Researcher: The target is a polymerase nucleotidyl transferase domain-containing protein from the TACK group, possibly just one domain of it: MSFPREDLAIEIQTWKLRELLKWRDYLEILVEAVKTVFGEGAEVYVFGSAVEGKLTVDSDVDIAIVLEGPPRAFWEKSRLLSRLWKVMEEKGVPWWYPFEIDLLTKEELSLLEGAKLVRVL

The starting design is a 68-residue minibinder: SAFKLQLELLRSSIEATIEARKAGDEKAEYNALLTSIIRATPIAMFLKRYKKDGMVGEDSEEVNKVLQ

Folding the sequences together gives this model.
Amino acid sequence: MSFPREDLAIEIQTWKLRELLKWRDYLEILVEAVKTVFGEGAEVYVFGSAVEGKLTVDSDVDIAIVLEGPPRAFWEKSRLLSRLWKVMEEKGVPWWYPFEIDLLTKEELSLLEGAKLVRVL
Amino acid sequence: SAFKLQLELLRSSIEATIEARKAGDEKAEYNALLTSIIRATPIAMFLKRYKKDGMVGEDSEEVNKVLQ
């Protein structure tokens, strides 16, 4: 009858990993949302543990959005990311999904040298 | 918003845990605690991202209350 804590921890970890493994499906939605918010000129790259096949339960899905003039002020970046998340959520991305999104210039993208980058937009 | 809804659900199950403990109902207390852990998980995932990004929007007021 009672539900052991170890079984619950396993179930939560299993659920988190299953959701992380859906990242390609949610990424398609992210790409469409990026077009809506930033226009067709934006580039999108995926990197980190998702593309290296090394996802764990605590992983984020790392996204670089490359813009010609991304905001420099923290509050401006936060406002744009919030708008992006609103569009993604409307299209079905869970509000809690662990996309880690950076808004970068092309110069800043080059600082990810050594990382496997997969362009998706 | 989905964040506010989830937060209300968590608060409800925490209150249920407290009431079950007051009543000495160990099974009800345990089940309400498990429910609370399940409900807190997506909130914790969201807050991890929010602390990094500091997002602005309809949820920002509620999130700042939780983080205080």

What is the site like?

Modeller: Every structure and outcome here is a computed prediction rather than a measurement. The binder's second helix lies across target L8, W15, W95 and W96, a largely hydrophobic surface, and its far end approaches the acidic target residues D60 and E100. The following loop meets the target helix bearing S78 and W85, while the binder's N-terminal region sits beside target W95. Each candidate is compared with the baseline, the best design so far.

Researcher: What happens with T41→S/I43→V?

Modeller: Predicted affinity falls sharply. Both edits remove a methyl group from the second helix, where T41 rests against target W15 and I43 only grazes target W95. The candidate has no reliably predicted binding arrangement, so there are no new contacts to read, and this pair alone cannot show which edit is responsible.

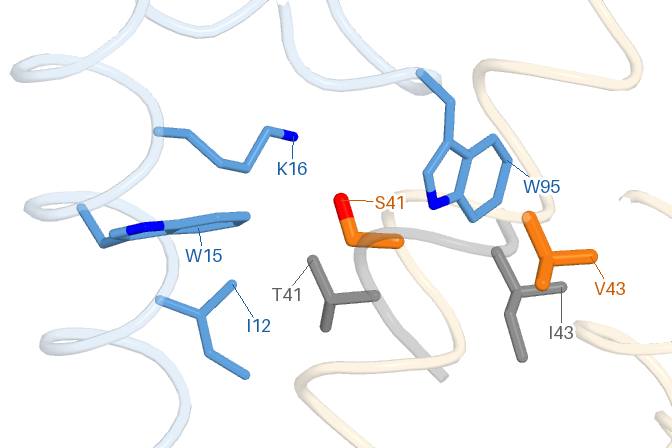
T41→S/I43→V near target I12, W15, K16 and W95, with old side chains gray, new ones orange and target residues blue. Here and below, any dashes link polar atoms that lie close in one sampled model; a bond that most other predictions lack is treated as absent in the text.

Researcher: And R49→G?

Modeller: It ranks far worse. From the second helix, R49 lies against target W85 and hydrogen-bonds to the backbone of target W95 and Y97. With glycine, the complex can no longer be modelled with confidence. Arginine probably serves as an anchor, its long stem covering a ring while its tip reaches backbone carbonyls. Glycine can do neither, and it also tends to destabilize helices.

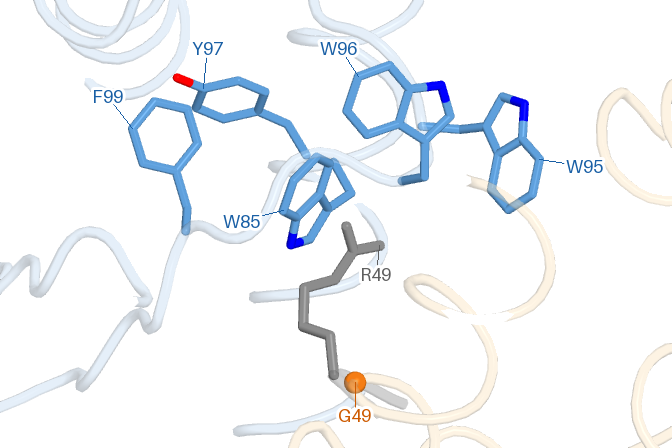
R49→G with target W85, W95, W96, Y97 and F99.

Researcher: How does F3→Y/I38→L fare?

Modeller: It underperforms in silico. In the binder's first helix, Y3 meets target W95 as phenylalanine does. In the second, L38 keeps the contact with target L8 and adds target I12. Those contacts don't explain the decline. The added hydroxyl or the shifted branch point may fit less well, but the two cannot be separated.

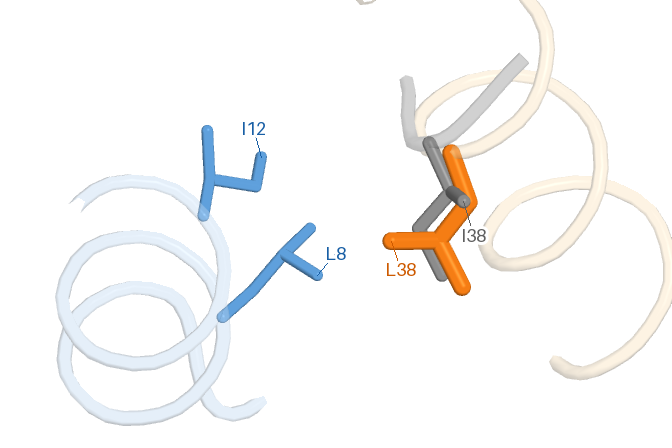
I38→L beside target L8 and I12.

Researcher: What about D53→S/M55→L?

Modeller: The ranking hardly moves. D53, at the end of the second helix, touches target L81 and makes a backbone hydrogen bond to target S78, whereas serine just brushes target F74. In the loop, M55 lies against target S82 and W85, and leucine moves to target L81. Binder K48 also loses its salt bridge to target D60. This end of the interface seems able to rearrange at little cost. The baseline stays.

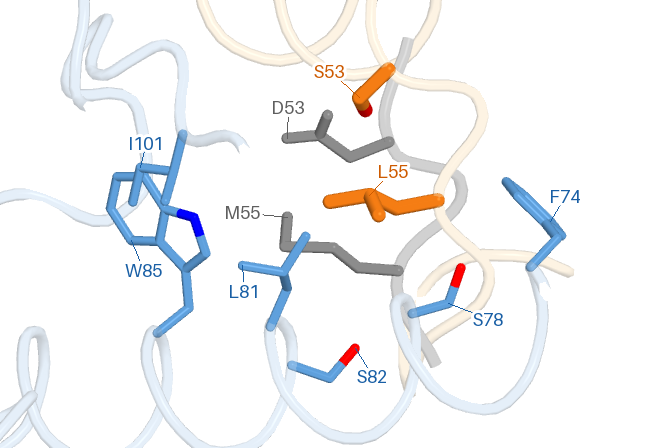
D53→S/M55→L among target F74, S78, L81, S82 and W85.

Researcher: And I43→V by itself?

Modeller: Predicted binding is essentially unchanged, so the edit is not kept. Either side chain makes only glancing contact with target W95, though binder M55 slips off target S82. Since valine is tolerated alone, the earlier collapse points to T41→S, by itself or in combination. Threonine's methyl group may matter for the fit against target W15.

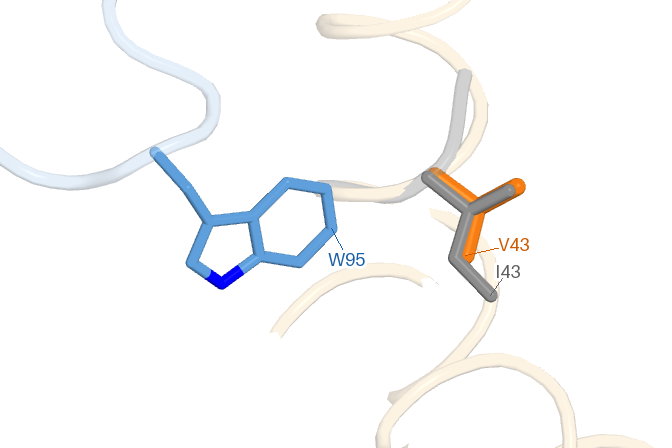
I43→V next to target W95.

Researcher: What does K52→R/M55→G do?

Modeller: It ranks better and becomes the baseline. Near the end of the second helix, K52 forms a salt bridge with target E100, while arginine bridges both target D60 and E100. Its broad guanidinium group is well suited to sharing a charge between carboxylates. G55 gives up methionine's contacts with target S82 and W85, and binder D53 gains a hydrogen bond to that tryptophan, perhaps because there is now room. Binder K48, R49 and V56 each lose a hydrogen bond, yet the balance is favorable. Neither edit can take the credit alone.

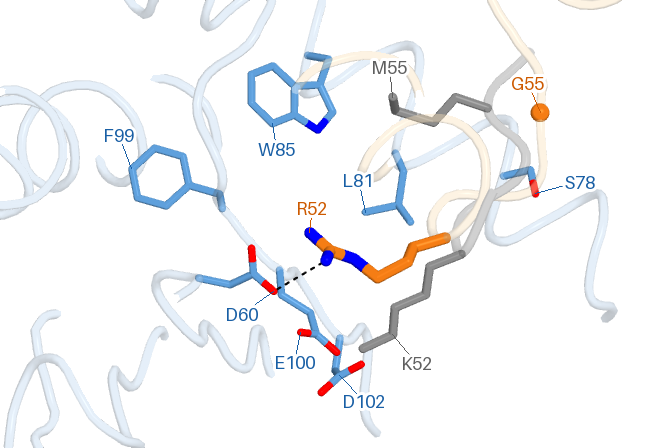
K52→R/M55→G with target D60, S78, L81, W85 and E100.

Researcher: What comes of P42→M?

Modeller: Predicted affinity rises, and this edit is carried forward too. P42 sits within the second helix against target W95 and W96. Methionine keeps both and also reaches target W15. A long, flexible side chain can plausibly settle among these rings, and replacing proline restores the backbone NH that a regular helix needs. The wider interface shifts as well: binder Y30 gains target L8 and E11, while binder A2 and F3 leave target W95 and binder I38 leaves target L8.

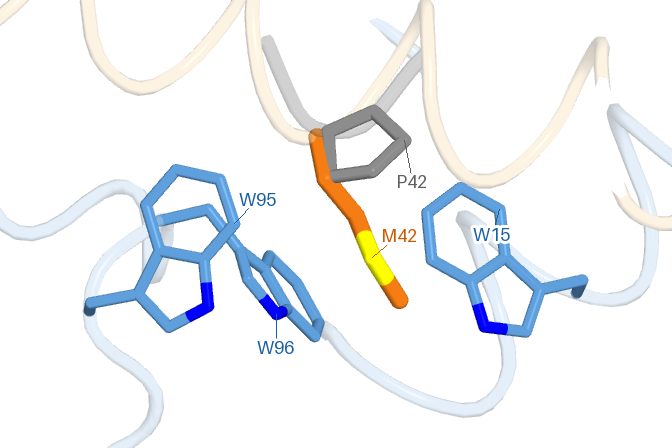
P42→M among target W15, W95 and W96.

Researcher: How about Y30→K?

Modeller: It ranks level with the baseline and is not adopted. Early in the second helix, Y30 touches target F3, L8 and E11 and hydrogen-bonds to that glutamate. Lysine keeps target F3 and L8, presumably through its hydrocarbon stem, and forms a salt bridge with target E11. One workable set of contacts appears to replace another.

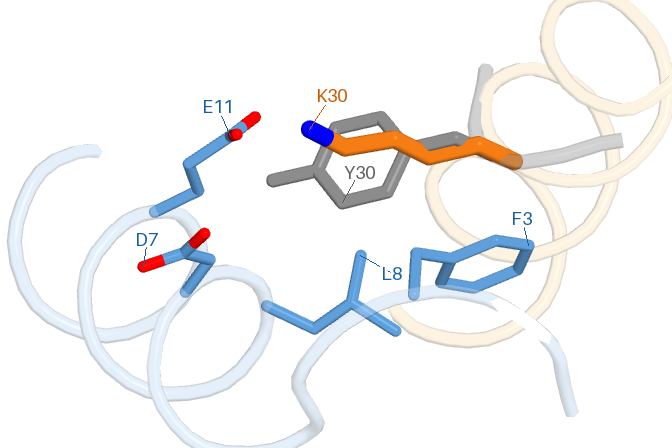
Y30→K with target F3, D7, L8 and E11.

Researcher: And Q6→W/K48→R?

Modeller: By the model, this candidate is much less likely to bind. In the first helix, W6 contacts target W95 as glutamine does. In the second, R48 turns a faint contact with target D60 into a salt bridge. However, binder L34 and I38 lose target I12, and binder D53 loses target L81. The bulkier residues may push the long helix out of position, though the blame cannot be divided. An added salt bridge does not guarantee a better design.

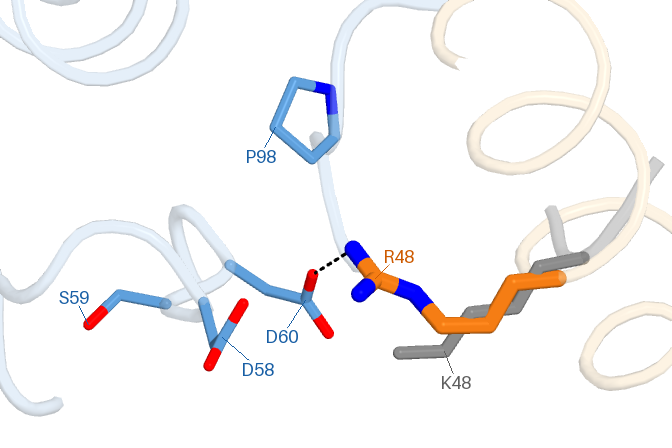
K48→R near target D58, S59, D60 and P98.

Researcher: What is the outcome of I37→L?

Modeller: It performs about the same in silico, leaving the baseline in place. I37, in the second helix, touches target I12. Leucine touches both target L8 and I12, but binder L34 and I38 lose their hold on the latter. Neighboring aliphatic residues seem simply to share out the same hydrophobic patch differently.

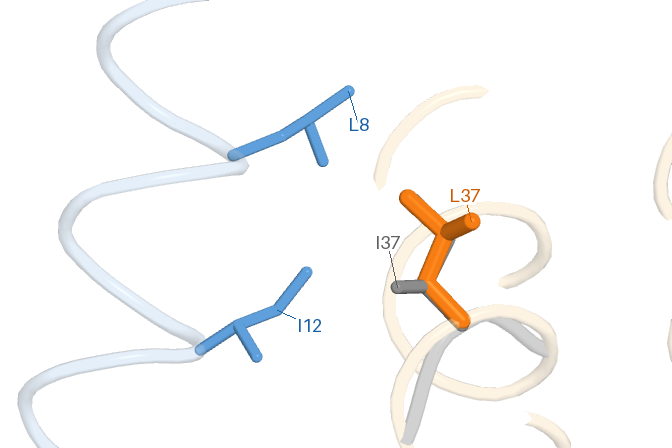
I37→L beside target L8 and I12.

Researcher: And F46→I/E58→K?

Modeller: That pair is predicted to weaken binding. F46, in the second helix, spans target W95 and W96, while the smaller isoleucine reaches only W95. In the binder's loop, E58 forms a salt bridge with target K86, and lysine finds no lasting partner, as one might expect of like charges. Binder M45 also loses target P98, and binder D53 its hydrogen bond to target W85. Reduced aromatic contact, the charge reversal or both could be responsible.

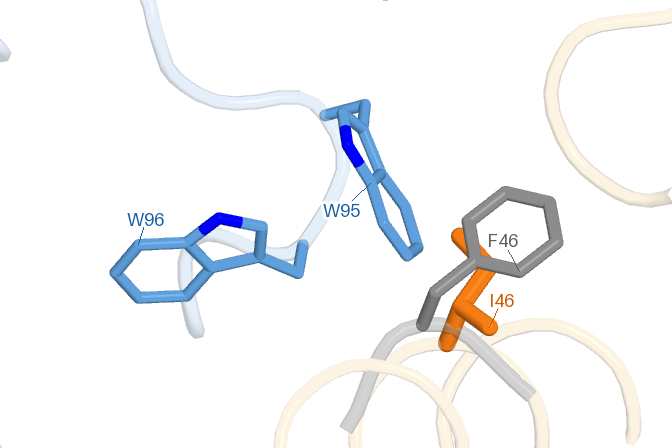
F46→I with target W95 and W96.

Researcher: What about K27→R?

Modeller: Predicted affinity holds steady. K27, early in the second helix, has no consistent contact with the target, and arginine reaches target F3. A touch at this edge of the site apparently adds little, and the baseline keeps lysine.

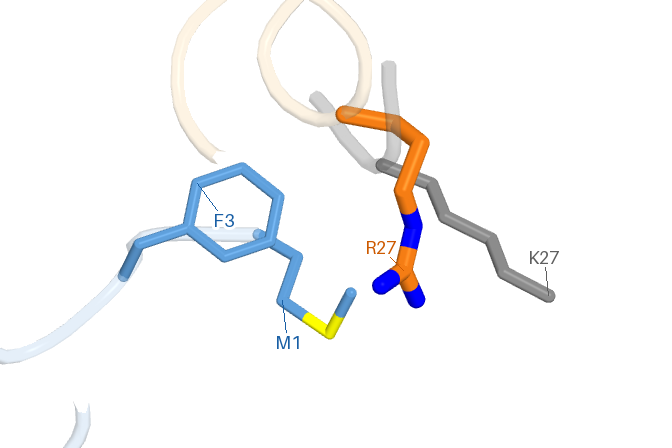
K27→R near target M1 and F3.

Researcher: How does M42→F/M45→K come out?

Modeller: It underperforms by a wide margin. F42 contacts the same target tryptophans as methionine: W15, W95 and W96. One helical turn along, M45 covers target W96 and P98, but lysine keeps only W96. Further off, binder Y30, I38 and T41 lose nonpolar contact with target E11, I12 and K16, respectively. A charge on this hydrophobic surface may be costly to desolvate, and a rigid ring may crowd the tryptophans. Either could account for the drop.

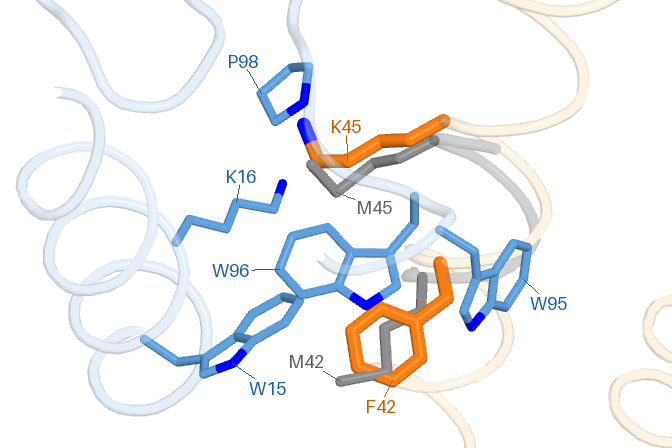
M42→F/M45→K with target W15, K16, W95, W96 and P98.

Researcher: And Y30→F?

Modeller: The model finds little to choose between it and the baseline, so tyrosine stays. Without the hydroxyl, the hydrogen bond to target E11 disappears. The ring still meets target F3 and L8 and now touches target D7, while binder L34 and I38 lose target I12. That hydrogen bond looks dispensable.

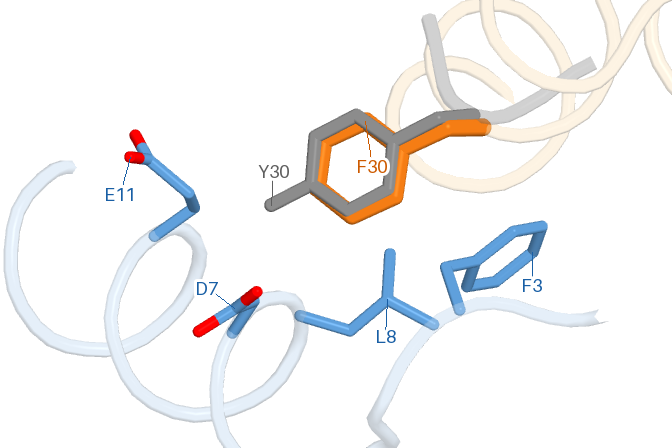
Y30→F with target F3, D7, L8 and E11.

Researcher: What does Y30→H give?

Modeller: It ranks much the same and is not retained. Histidine keeps target L8 and the hydrogen bond to target E11, but its smaller ring loses target F3. Tyrosine, lysine, phenylalanine and histidine all touch target L8, which suggests this position accepts varied chemistry within reach of that leucine.

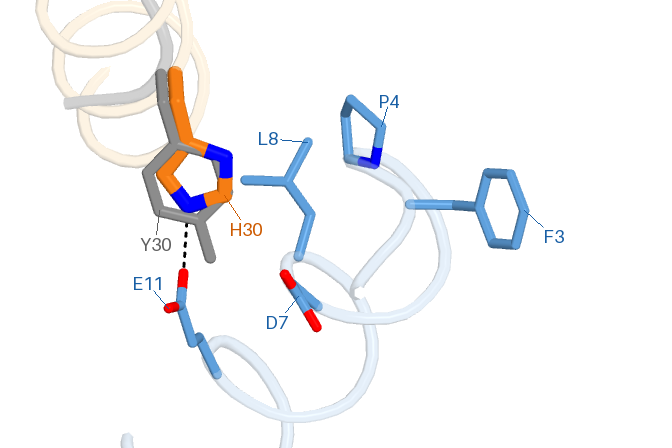
Y30→H with target F3, P4, D7, L8 and E11.

Researcher: What happens with S1→M?

Modeller: It outperforms the baseline in silico and replaces it. Serine at the binder's N-terminus makes no persistent contact. Methionine lies against target W95, and its backbone hydrogen-bonds to target E89. The longer nonpolar side chain probably tethers a loose end to the tryptophan, placing the backbone near the glutamate. That seems to outweigh binder F46 losing target W96.

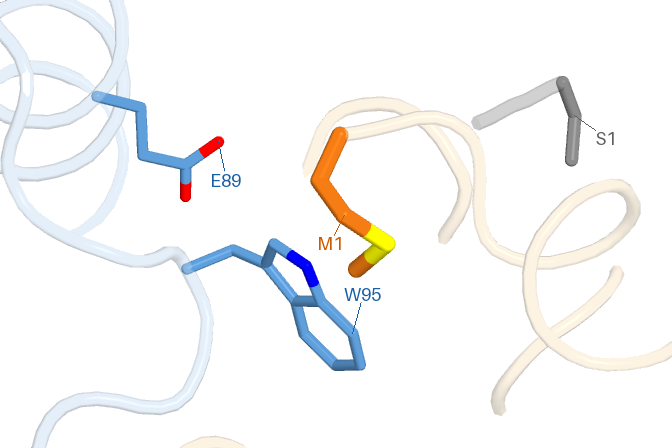
S1→M with target E89 and W95, the old binder laid onto the new pose.

Researcher: And Q6→M?

Modeller: Predicted affinity falls. Both side chains touch target W95 from the first helix, but binder M1 now loses that tryptophan and its hydrogen bond to target E89, and binder E26 loses target M1. Binder A2 gains target W95 and binder F46 regains target W96, apparently without compensating. Glutamine may leave the N-terminus better placed. Both candidates with a larger or more hydrophobic residue here rank lower, although the tryptophan one carries a second edit.

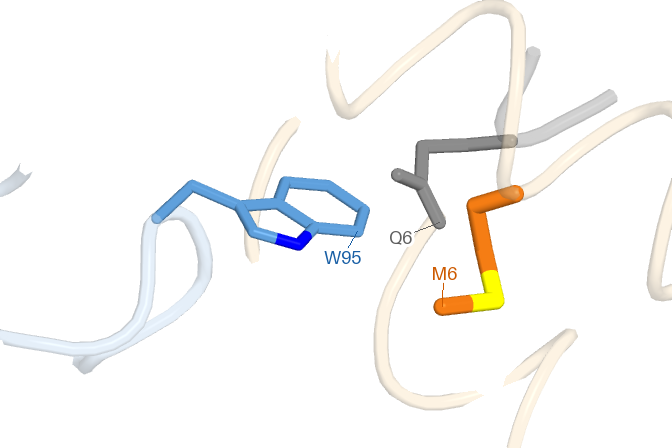
Q6→M beside target W95.

Researcher: How does E29→W do?

Modeller: It is no more or less likely to bind, by the model, and the baseline stands. E29, early in the second helix, touches target F3, while tryptophan meets target P4. Binder Y30 picks up target P4 and D7, and binder I37 gains target L8. Meanwhile binder Y30 and L33 lose target F3, and binder E26 loses target M1. The target's N-terminal segment seems to trade partners without any net benefit.

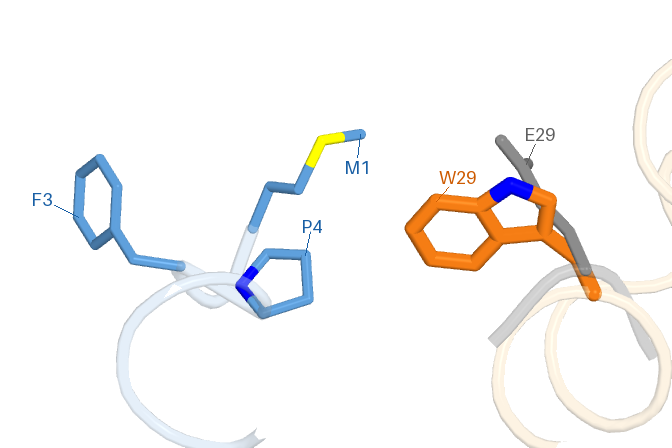
E29→W near target M1, F3 and P4.

Researcher: And M42→Q?

Modeller: The ranking is practically unchanged, and methionine stays. Glutamine reaches the same target residues, W15, W95 and W96. Because a polar side chain of similar length does as well, methionine's advantage over proline probably comes from reach, flexibility or a more regular helix, rather than hydrophobicity as such.

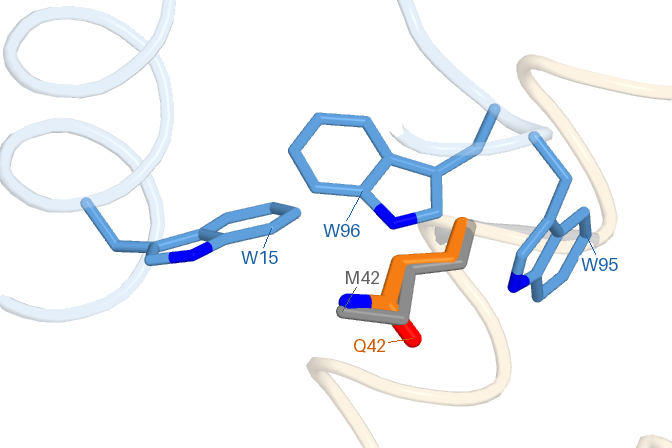
M42→Q among target W15, W95 and W96.

Researcher: Which design is best overall?

Modeller: The one carrying S1→M/P42→M/K52→R/M55→G. It ranks far better than the start, and its interface is predicted with confidence.

Its sequence is: MAFKLQLELLRSSIEATIEARKAGDEKAEYNALLTSIIRATMIAMFLKRYKRDGGVGEDSEEVNKVLQ

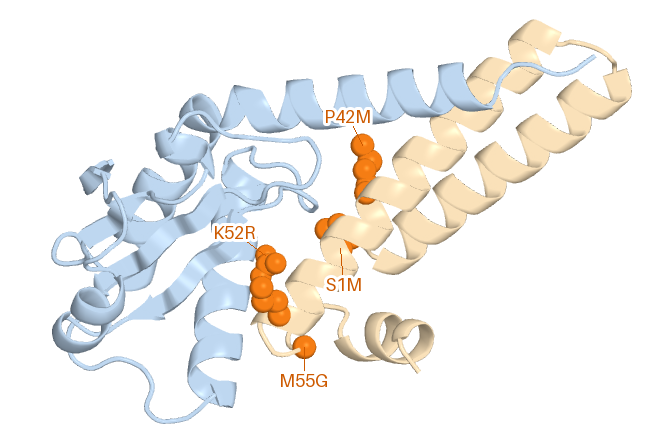
The whole final complex, with the target pale blue, the binder pale orange and the side chains that differ from the start as orange spheres.

Researcher: So what does this target want from a binder?

Modeller: The predictions favor a long helix fitted closely to target W15, W95 and W96. On the binder, that means a flexible, medium-length side chain at 42, either methionine or glutamine, flanked by T41, M45 and F46, though the evidence for those neighbors comes from paired edits. Binder L33, L34, I37 and I38 supply aliphatic cover for target L8 and I12.

They also favor R49, lying against target W85 and bonding to the backbone of target W95, and R52 reaching target D60 and E100, a gain seen together with G55. At the binder's N-terminus, they favor M1 against target W95, with glutamine kept at 6. Binder positions 27, 29, 30, 37 and 43 tolerate the replacements tried but gain nothing from them.

The clearest things to avoid are glycine at 49, proline at 42 and methionine at 6. The combinations T41→S/I43→V, Q6→W/K48→R and M42→F/M45→K are strongly disfavored, and F3→Y/I38→L and F46→I/E58→K less severely. Throughout, the predictions favor a new contact only when the rest of the interface can accommodate it.